# Redesigning a nanobody against an NTR domain-containing protein

The target is an NTR domain-containing protein from Adineta steineri.

Target sequence: MMYSLLLFTVLIGSTISCKCAMHPALNEDFQKTHTIFMGSVVSKSQSPTLIDAVEYTMKVEEAYKGTSVGAILIVRARVNGASCGIGDISVGDHWQMWLSEDGTTNSCTRSTSDINENRAELQQLANQ

Starting nanobody (numbered sequentially, not by an antibody scheme): QVQLQESGGGLVQAGGSLRLSCAASGNIPNIVLTGWYRQAPGKERELVASISSDGDTFYADSVKGRFTISRDNAKNTVYLQMNSLKPEDTAVYYCAAYARPDGGDPARAYRLKAYWGQGTQVTVSS

Backbone model:
């Protein structure tokens, strides 16, 4: 009984957990990603169609790909880590965002609250 | 076509108050955010305050506690109450509204359509 319960629990945990492939090299990931920027959250709302998802309205402060400084964008992401969510971001927070064409991101992307991560190379890639 | 029109700008002494209004000439469907930008001579345009469709507000640090954004949905009008004005607040103030594209389809949800007013001058004398 104990082994059966442990095996069942382990299998359920494995099927629920978020698992990510390794990121491509930065330049390859840049070429494959639709929109990349650093910006601040000016508002947020619960997604009306996706459970455990938030829509963040963001102001672009530095644009690397697919947008321009001063643009206002919607970023969609789940909250829960088991769903590859990025947590619950607050109004006023700054993030570096890596978005799919539909404006979504997740914890398997390079999206990060460390806005200085790879910043110099991103600026160089943006200028090409 | 729908236009935004600012009003309420002018000349005021430091410490004074002004209330800016932004009215739309028609209905803009699917608004996500309405805000006030300002541009002083020789400076880049900056977001001063915004209000979301859900009523969430954002303020630049330079205006927190002095400026208040509000909305009257019945009049399709957004206001910026500006108190304790300083000479540094001198700028052209622009209203902007951001809406989801036609159809409201989330396939392009992150690409908002922007509507701009022509701007109203605010001048704060010392």
């Amino acid at each position: 009984m104990m082994y059966s319960l442990l095996l069942f629990t382990v299998l359920i945990g494995s099927t629920i957990s978020c698992k990510c492939a390794m990121h491509p090299a930065l330049n390859e990931d840049f070429q494959k990603t639709h929109t990349i920027f650093m910006g601040s959250v000016v508002s947020k709302s619960q997604s009306p169609t996706l459970i455990d998802a938030v829509e963040y309205t963001m102001k672009v402060e530095e644009a690397y790909k697919g947008t321009s400084v001063g643009a206002i964008l919607i970023v969609r992401a789940r909250v829960n880590g088991a769903s590859c969510g990025i947590g619950d971001i607050s109004v006023g927070d700054h993030w570096q965002m890596w978005l799919s064409e539909d404006g979504t991101t997740n914890s398997c992307t390079r999206s990060t609250s460390d806005i200085n991560e790879n910043r110099a190379e991103l600026q160089q890639l943006a200028n090409q | 076509q729908v236009q935004l029109q600012e009003s309420g700008g002018g000349l005021v002494q430091a410490g004074g108050s002004l209330r800016l209004s932004c009215a739309a000439s028609g209905n803009i469907p699917n608004i996500v955010l309405t805000g006030w930008y300002r541009q002083a001579p020789g400076k880049e345009r900056e977001l001063v305050a915004s209000i979301s469709s859900d009523g969430d507000t954002f303020y630049a640090d330079s205006v927190k506690g002095r400026f208040t954004i509000s909305r009257d949905n019945a009049k399709n009008t957004v206001y910026l109450q500006m108190n304790s004005l300083k000479p540094e607040d001198t700028a052209v103030y622009y209203c902007a509204a951001y809406a989801r594209p036609d159809g409201g389809d989330p396939a392009r949800a992150y690409r908002l359509k922007a509507y701009w007013g022509q701007g109203t001058q605010v001048t704060v004398s010392s």

All structures and binding effects described here are computed, and none has been measured.

## P106E

Binder Pro106, in CDR3, only grazes the target's Arg76. Per the model, P106E probably leaves affinity about the same, so the starting design remains the current lead. Glutamate could in principle pair with that arginine, but it merely brushes Arg76 and nearby Thr49. An opposite charge seems to offer little unless it is placed to form a salt bridge.

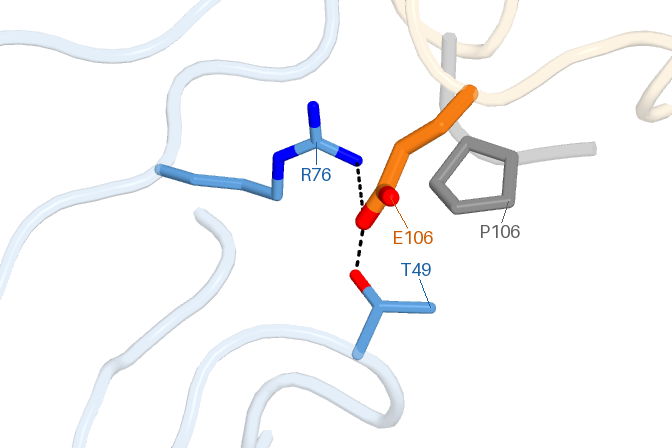
P106E beside target Thr49 and Arg76, with the old side chain gray, the new one orange and target residues blue. These views use one predicted model apiece and draw its polar contacts as dashes; the description keeps to bonds found in a majority of the models.

## G104I, A107N and Y110I

In the binder's CDR3, Gly104 has no lasting target contact and Ala107 skims the target's Asp102. Tyr110 hydrogen-bonds to target His34 and Thr35 and packs against Ile74, Glu101, Asp102 and Gly103. The three changes are predicted to be roughly affinity-neutral together, and are not kept.

Ile104 stays free, while Asn107 makes a backbone hydrogen bond to target Arg76. Ile110 packs against target Thr35, Asp102 and Gly103, and binder residues 110 and 112 pair their backbones with target Ile74 and Ile72. Against that, the tyrosine's hydrogen bonds are gone, binder Val32 leaves target Ile74, and binder Arg100 nears the like-charged Arg76. Gains and losses may cancel.

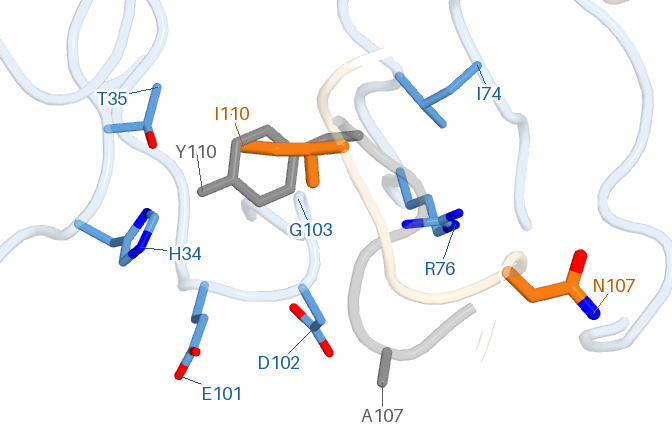
Y110I and A107N with target His34, Thr35, Ile74, Arg76 and Glu101 to Gly103.

## S52Q

Binder Ser52, in CDR2, makes only glancing contact with target Ser43. With S52Q in place, the binder is predicted to fall far short of the current lead, and the change is dropped. The model cannot place this variant reliably. So light a contact does not explain the loss, though serine's small, polar side chain may help shape CDR2.

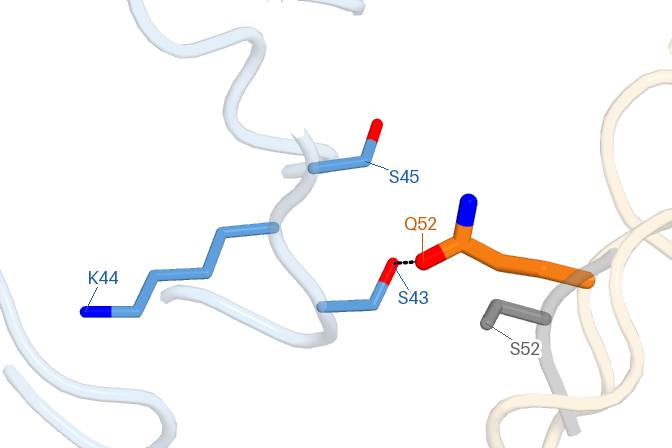
S52Q near target Ser43, Lys44 and Ser45.

## Y98F

Binder Tyr98, in CDR3, rests against target Ile72. Modelled in complex with the target, the Y98F variant appears to be a stronger binder, and it becomes the current lead. Phe98 keeps the Ile72 contact, while binder Tyr110 loses its packing against target Glu101. Only a hydroxyl has been removed, so a plausible reading is that a wholly nonpolar ring better suits this hydrophobic neighbour.

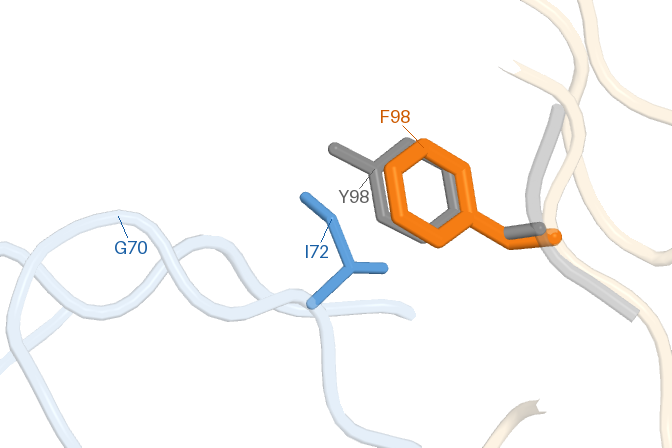
Y98F with target Gly70 and Ile72.

## R108K

Binder Arg108, in CDR3, has no persistent partner on the target. The calculations indicate that R108K is about neutral toward complex formation, so the lead stands. Lys108 also finds no partner, as might be expected when one exposed positive side chain replaces another. Elsewhere, binder Tyr37 hydrogen-bonds to the backbone of target Gly70 and Tyr110 regains target Glu101, without evident benefit.

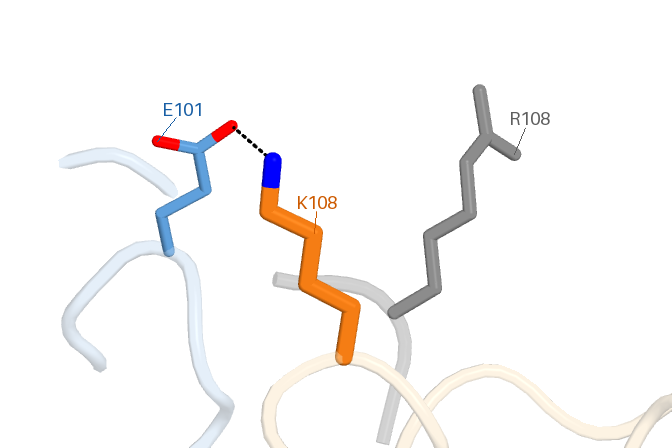
R108K and target Glu101.

## A107N

In the current lead, binder Ala107 packs against target Glu101. The model suggests that A107N on its own hardly alters affinity, and it is set aside. Asn107 only brushes target Arg76, while binder Tyr110 takes up packing against Glu101. One contact may simply stand in for the other.

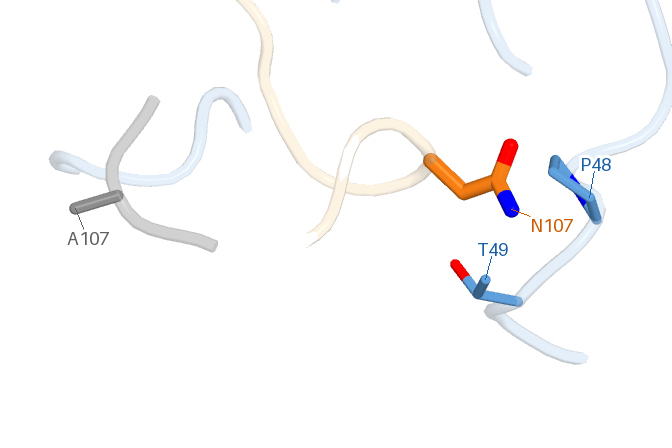
A107N near target Pro48 and Thr49, with the old binder laid onto the new pose.

## F98Y, A107S and A109L

Binder Phe98 lies against target Ile72 and Ala107 against target Glu101, while Ala109, also in CDR3, has no steady contact. This combination is predicted to be strongly affinity-reducing and is discarded. No dependable pose emerges. Restoring tyrosine at 98 undoes an earlier gain and may contribute, but the effects of the three changes cannot be separated.

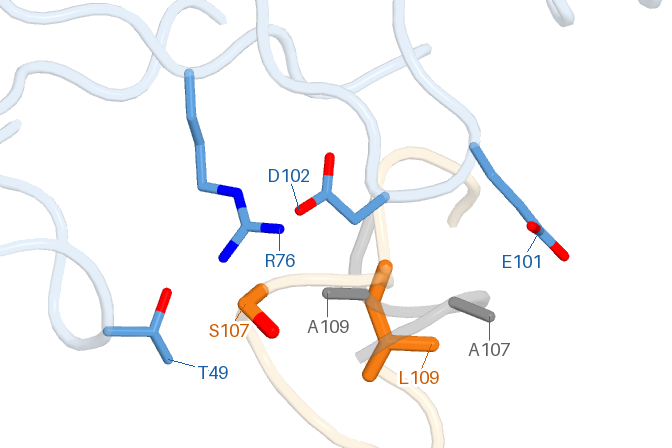
A107S and A109L near target Thr49, Arg76, Glu101 and Asp102, with the variant laid onto the earlier design's pose.

## F98L, P106K and A109Y

Binder Phe98 packs on target Ile72, Pro106 grazes target Arg76 and Asp102, and Ala109 is free. With these changes, the binder is expected to underperform the current lead by a wide margin, so none is kept.

Leu98 still meets Ile72, Lys106 has no stable contact, and Tyr109 just reaches target Ile74. These small differences do not explain so large a drop. Losing the aromatic ring or proline's rigidity could matter, but neither is tested alone.

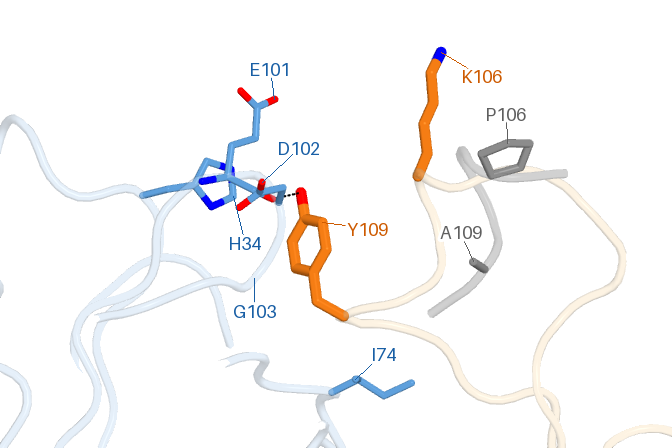
A109Y and P106K near target His34, Ile74 and Glu101 to Gly103, with the old binder laid onto the new pose.

## S50D, F98Y and Y110D

Binder Ser50, in CDR2, skims target Val42, and Phe98 sits on target Ile72. Binder Tyr110 now hydrogen-bonds to target Thr35, pairs backbones with Ile74, and packs against Leu73, Ile74, Asp102 and Gly103. In the model this variant looks like a far weaker binder, and the lead is unchanged.

Its placement on the target is uncertain. One aspartate would sit near the nonpolar Val42 and the other near the acidic Glu101 and Asp102. Either could be costly, as could the reversion at 98.

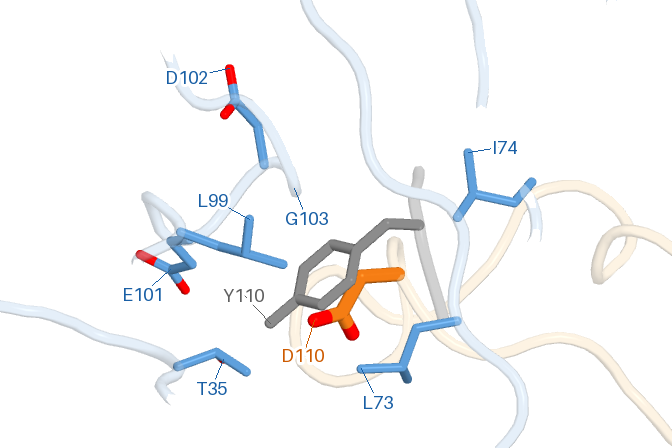
Y110D with target Thr35, Leu73, Ile74, Leu99 and Glu101 to Gly103.

## R100Y

Binder Arg100, in CDR3, forms a salt bridge with target Glu55. The calculations indicate that R100Y disfavors complex formation, so arginine stays. Tyr100 still hydrogen-bonds to Glu55, and binder Phe58, Pro106 and Ala107 gain contacts with target Lys59, Arg76 and Thr49, respectively. A neutral hydrogen bond apparently cannot replace the charge pair, even with extra contacts elsewhere.

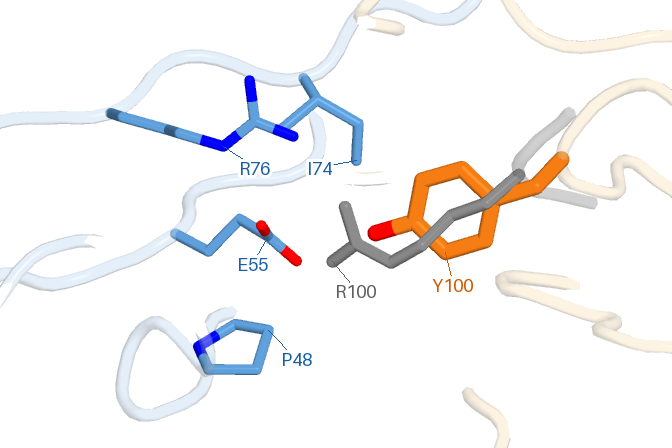
R100Y with target Pro48, Glu55, Ile74 and Arg76.

## L33Y, D54I and F58I

Binder Leu33, in CDR1, packs against target Val42 and Ile72. In CDR2, Asp54 brushes target Lys44 and Ser45, and Phe58 shares Val42. According to the model, these changes probably lower affinity sharply, and they are rejected. The variant has no trustworthy pose. Reshaping both side chains that cover Val42 may spoil their fit, although the lost charge at 54 could also count.

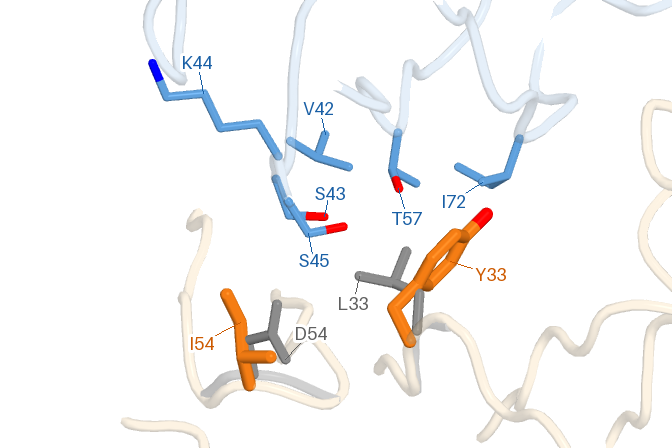
L33Y and D54I near target Val42 to Ser45, Thr57 and Ile72, with the variant laid onto the earlier design's pose.

## L33I, R100Y and Y110S

Binder Leu33 covers target Val42 and Ile72, Arg100 pairs with target Glu55, and Tyr110 lies across target Thr35, Leu73, Ile74, Asp102 and Gly103. The set is computed to be heavily affinity-reducing and is not carried forward. The model settles on no convincing complex. R100Y was already unfavorable alone, and altered branching at 33 or lost nonpolar surface at 110 may add to the cost.

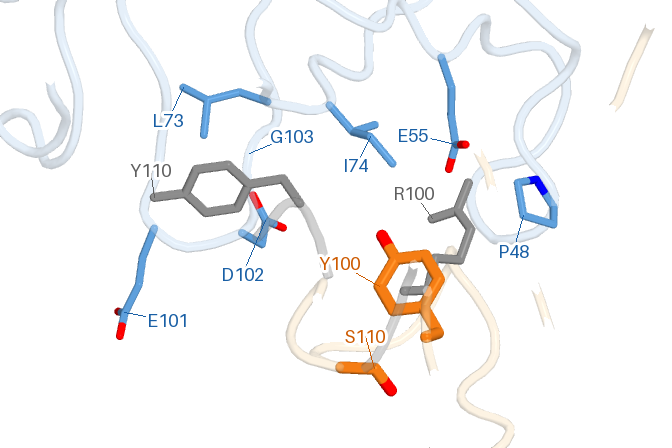
Y110S and R100Y near target Glu55, Leu73, Ile74 and Glu101 to Gly103, with the variant laid onto the earlier design's pose.

## L33Q, A109Q and Y110H

Binder Leu33 and Tyr110 both touch the target's hydrophobic strand residues, Val42 and Ile72 for the first and Leu73 and Ile74 for the second. Ala109 has no regular partner. Carrying these changes, the binder is predicted to trail the current lead badly, and the lead holds. The binding geometry is unresolved. All three replacements are more polar, which may suit this surface poorly, but no single one can be blamed.

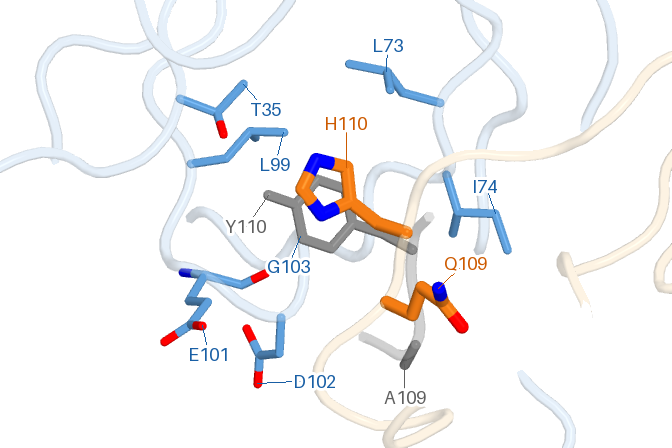
Y110H and A109Q with target Thr35, Leu73, Ile74, Leu99 and Glu101 to Gly103.

## R108K, Y110V and R111E

Binder Arg108 and Arg111 make no steady target contacts. Between them in CDR3, Tyr110 holds its hydrogen bond to target Thr35 and its packing around Leu73, Ile74, Asp102 and Gly103. The modelled variant appears to bind more strongly, and it becomes the current lead with all three changes.

Lys108 packs against target Asp102, and Glu111 against target Ala71 and Leu73. Val110 keeps the backbone bond to target Ile74 and touches Leu73 and Asp102. Binder Pro106 gains a backbone hydrogen bond to target Arg76, while Arg100 reaches Ile74 and approaches Arg76's positive charge.

Valine favors extended backbones and may help this stretch lie along the target strand. R108K was neutral alone, so the gain presumably involves one or both of the other changes.

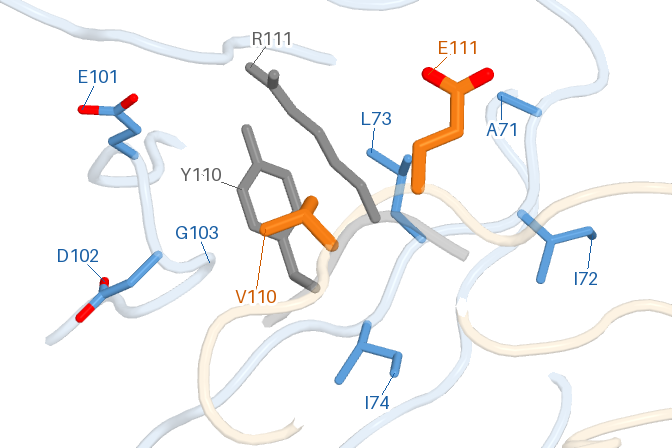
Y110V and R111E with target Ala71 to Ile74 and Glu101 to Gly103.

## F58V, F98L and L112K

Binder Phe58 packs against target Val42 and Val91, and Phe98 against target Ile72. Leu112, in CDR3, pairs backbones with Ile72 and covers both Ile72 and Ile74. The calculations indicate that these changes strongly disfavor complex formation, and they are abandoned. No reliable pose is found. Two aromatic rings are removed and a charge is placed beside two isoleucines, so weakened hydrophobic packing is a likely, though shared, cause.

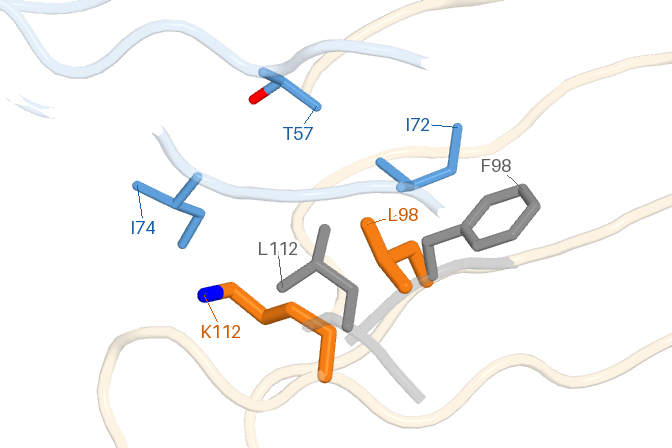
L112K and F98L near target Thr57, Ile72 and Ile74, with the variant laid onto the earlier design's pose.

## S52A

Binder Ser52 still only grazes target Ser43. Per the model, S52A probably lowers affinity a great deal, so serine is retained. Ala52 makes the same light contact, leaving the drop unexplained by the interface. Since both a larger and a smaller replacement fare badly, the serine hydroxyl may have a structural role within the binder.

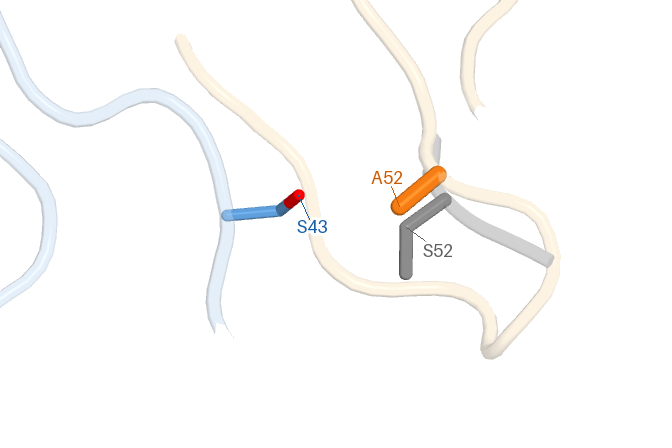
S52A beside target Ser43.

## A109L

In the current lead, binder Ala109 makes a backbone hydrogen bond to target Arg76. A109L is predicted to be affinity-enhancing, and this design takes the lead.

Leu109 packs against target Thr35, Leu73 and Gly103 and pairs backbones with Glu101. Binder Lys108 gains a salt bridge to Glu101, and Phe58 reaches target Gly92. Binder Pro106 loses its bond to target Arg76, while Arg100 leaves Ile74 and escapes Arg76's like charge.

Leucine seems to occupy surface once covered by Tyr110. That may be why it helps here, whereas the earlier combination containing A109L, which still had the tyrosine, fared poorly.

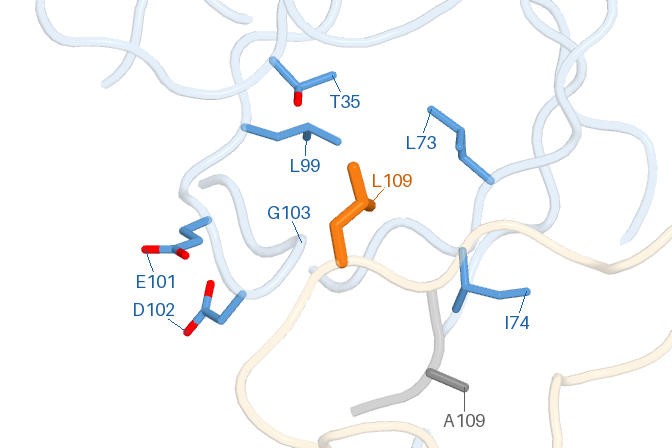
A109L with target Thr35, Leu73, Ile74, Leu99 and Glu101 to Gly103, with the old binder laid onto the new pose.

## What this target wants from a binder

The best design overall carries Y98F, R108K, A109L, Y110V and R111E. It is predicted to bind far better than the start, with a confidently modelled interface.

Final sequence: QVQLQESGGGLVQAGGSLRLSCAASGNIPNIVLTGWYRQAPGKERELVASISSDGDTFYADSVKGRFTISRDNAKNTVYLQMNSLKPEDTAVYYCAAFARPDGGDPAKLVELKAYWGQGTQVTVSS

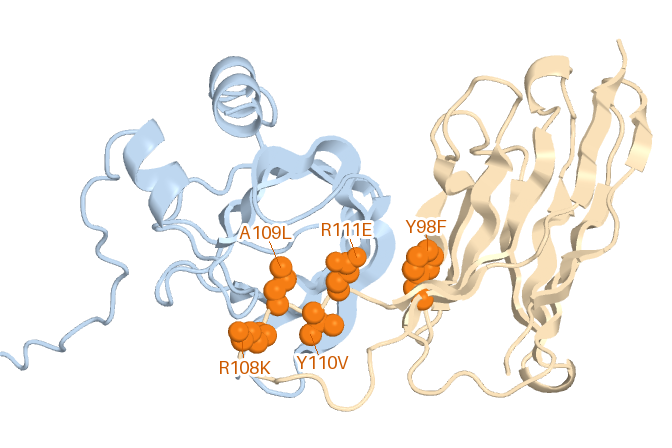
The final complex, with the target pale blue, the binder pale orange and side chains that differ from the start as orange spheres.

The predictions favor a CDR3 that runs along the target strand from Ala71 to Ile74. Binder Val110 and Leu112 pair backbones with that strand and pack against its isoleucines, and Glu111 lies over target Ala71 and Leu73. Single changes support phenylalanine over tyrosine at binder position 98, against target Ile72, and leucine at 109, beside target Thr35, Leu73 and Gly103, at least when 110 is valine.

Around this core, the models favor positive side chains facing target acids: Arg100 with Glu55, and Lys108 with Glu101. Nonpolar binder residues Leu33 and Phe58 cover target Val42, with Phe58 extending to Val91 and Gly92. Binder Leu47 rests on target Lys59, and Asp56 packs against target Ser43 and hydrogen-bonds to the Lys44 backbone.

The predictions argue against replacing binder Ser52 or giving up the Arg100 salt bridge. They also disfavor polar or charged residues at 33, 110 and 112 and loss of the rings at 58 and 98, although that evidence comes only from combined changes.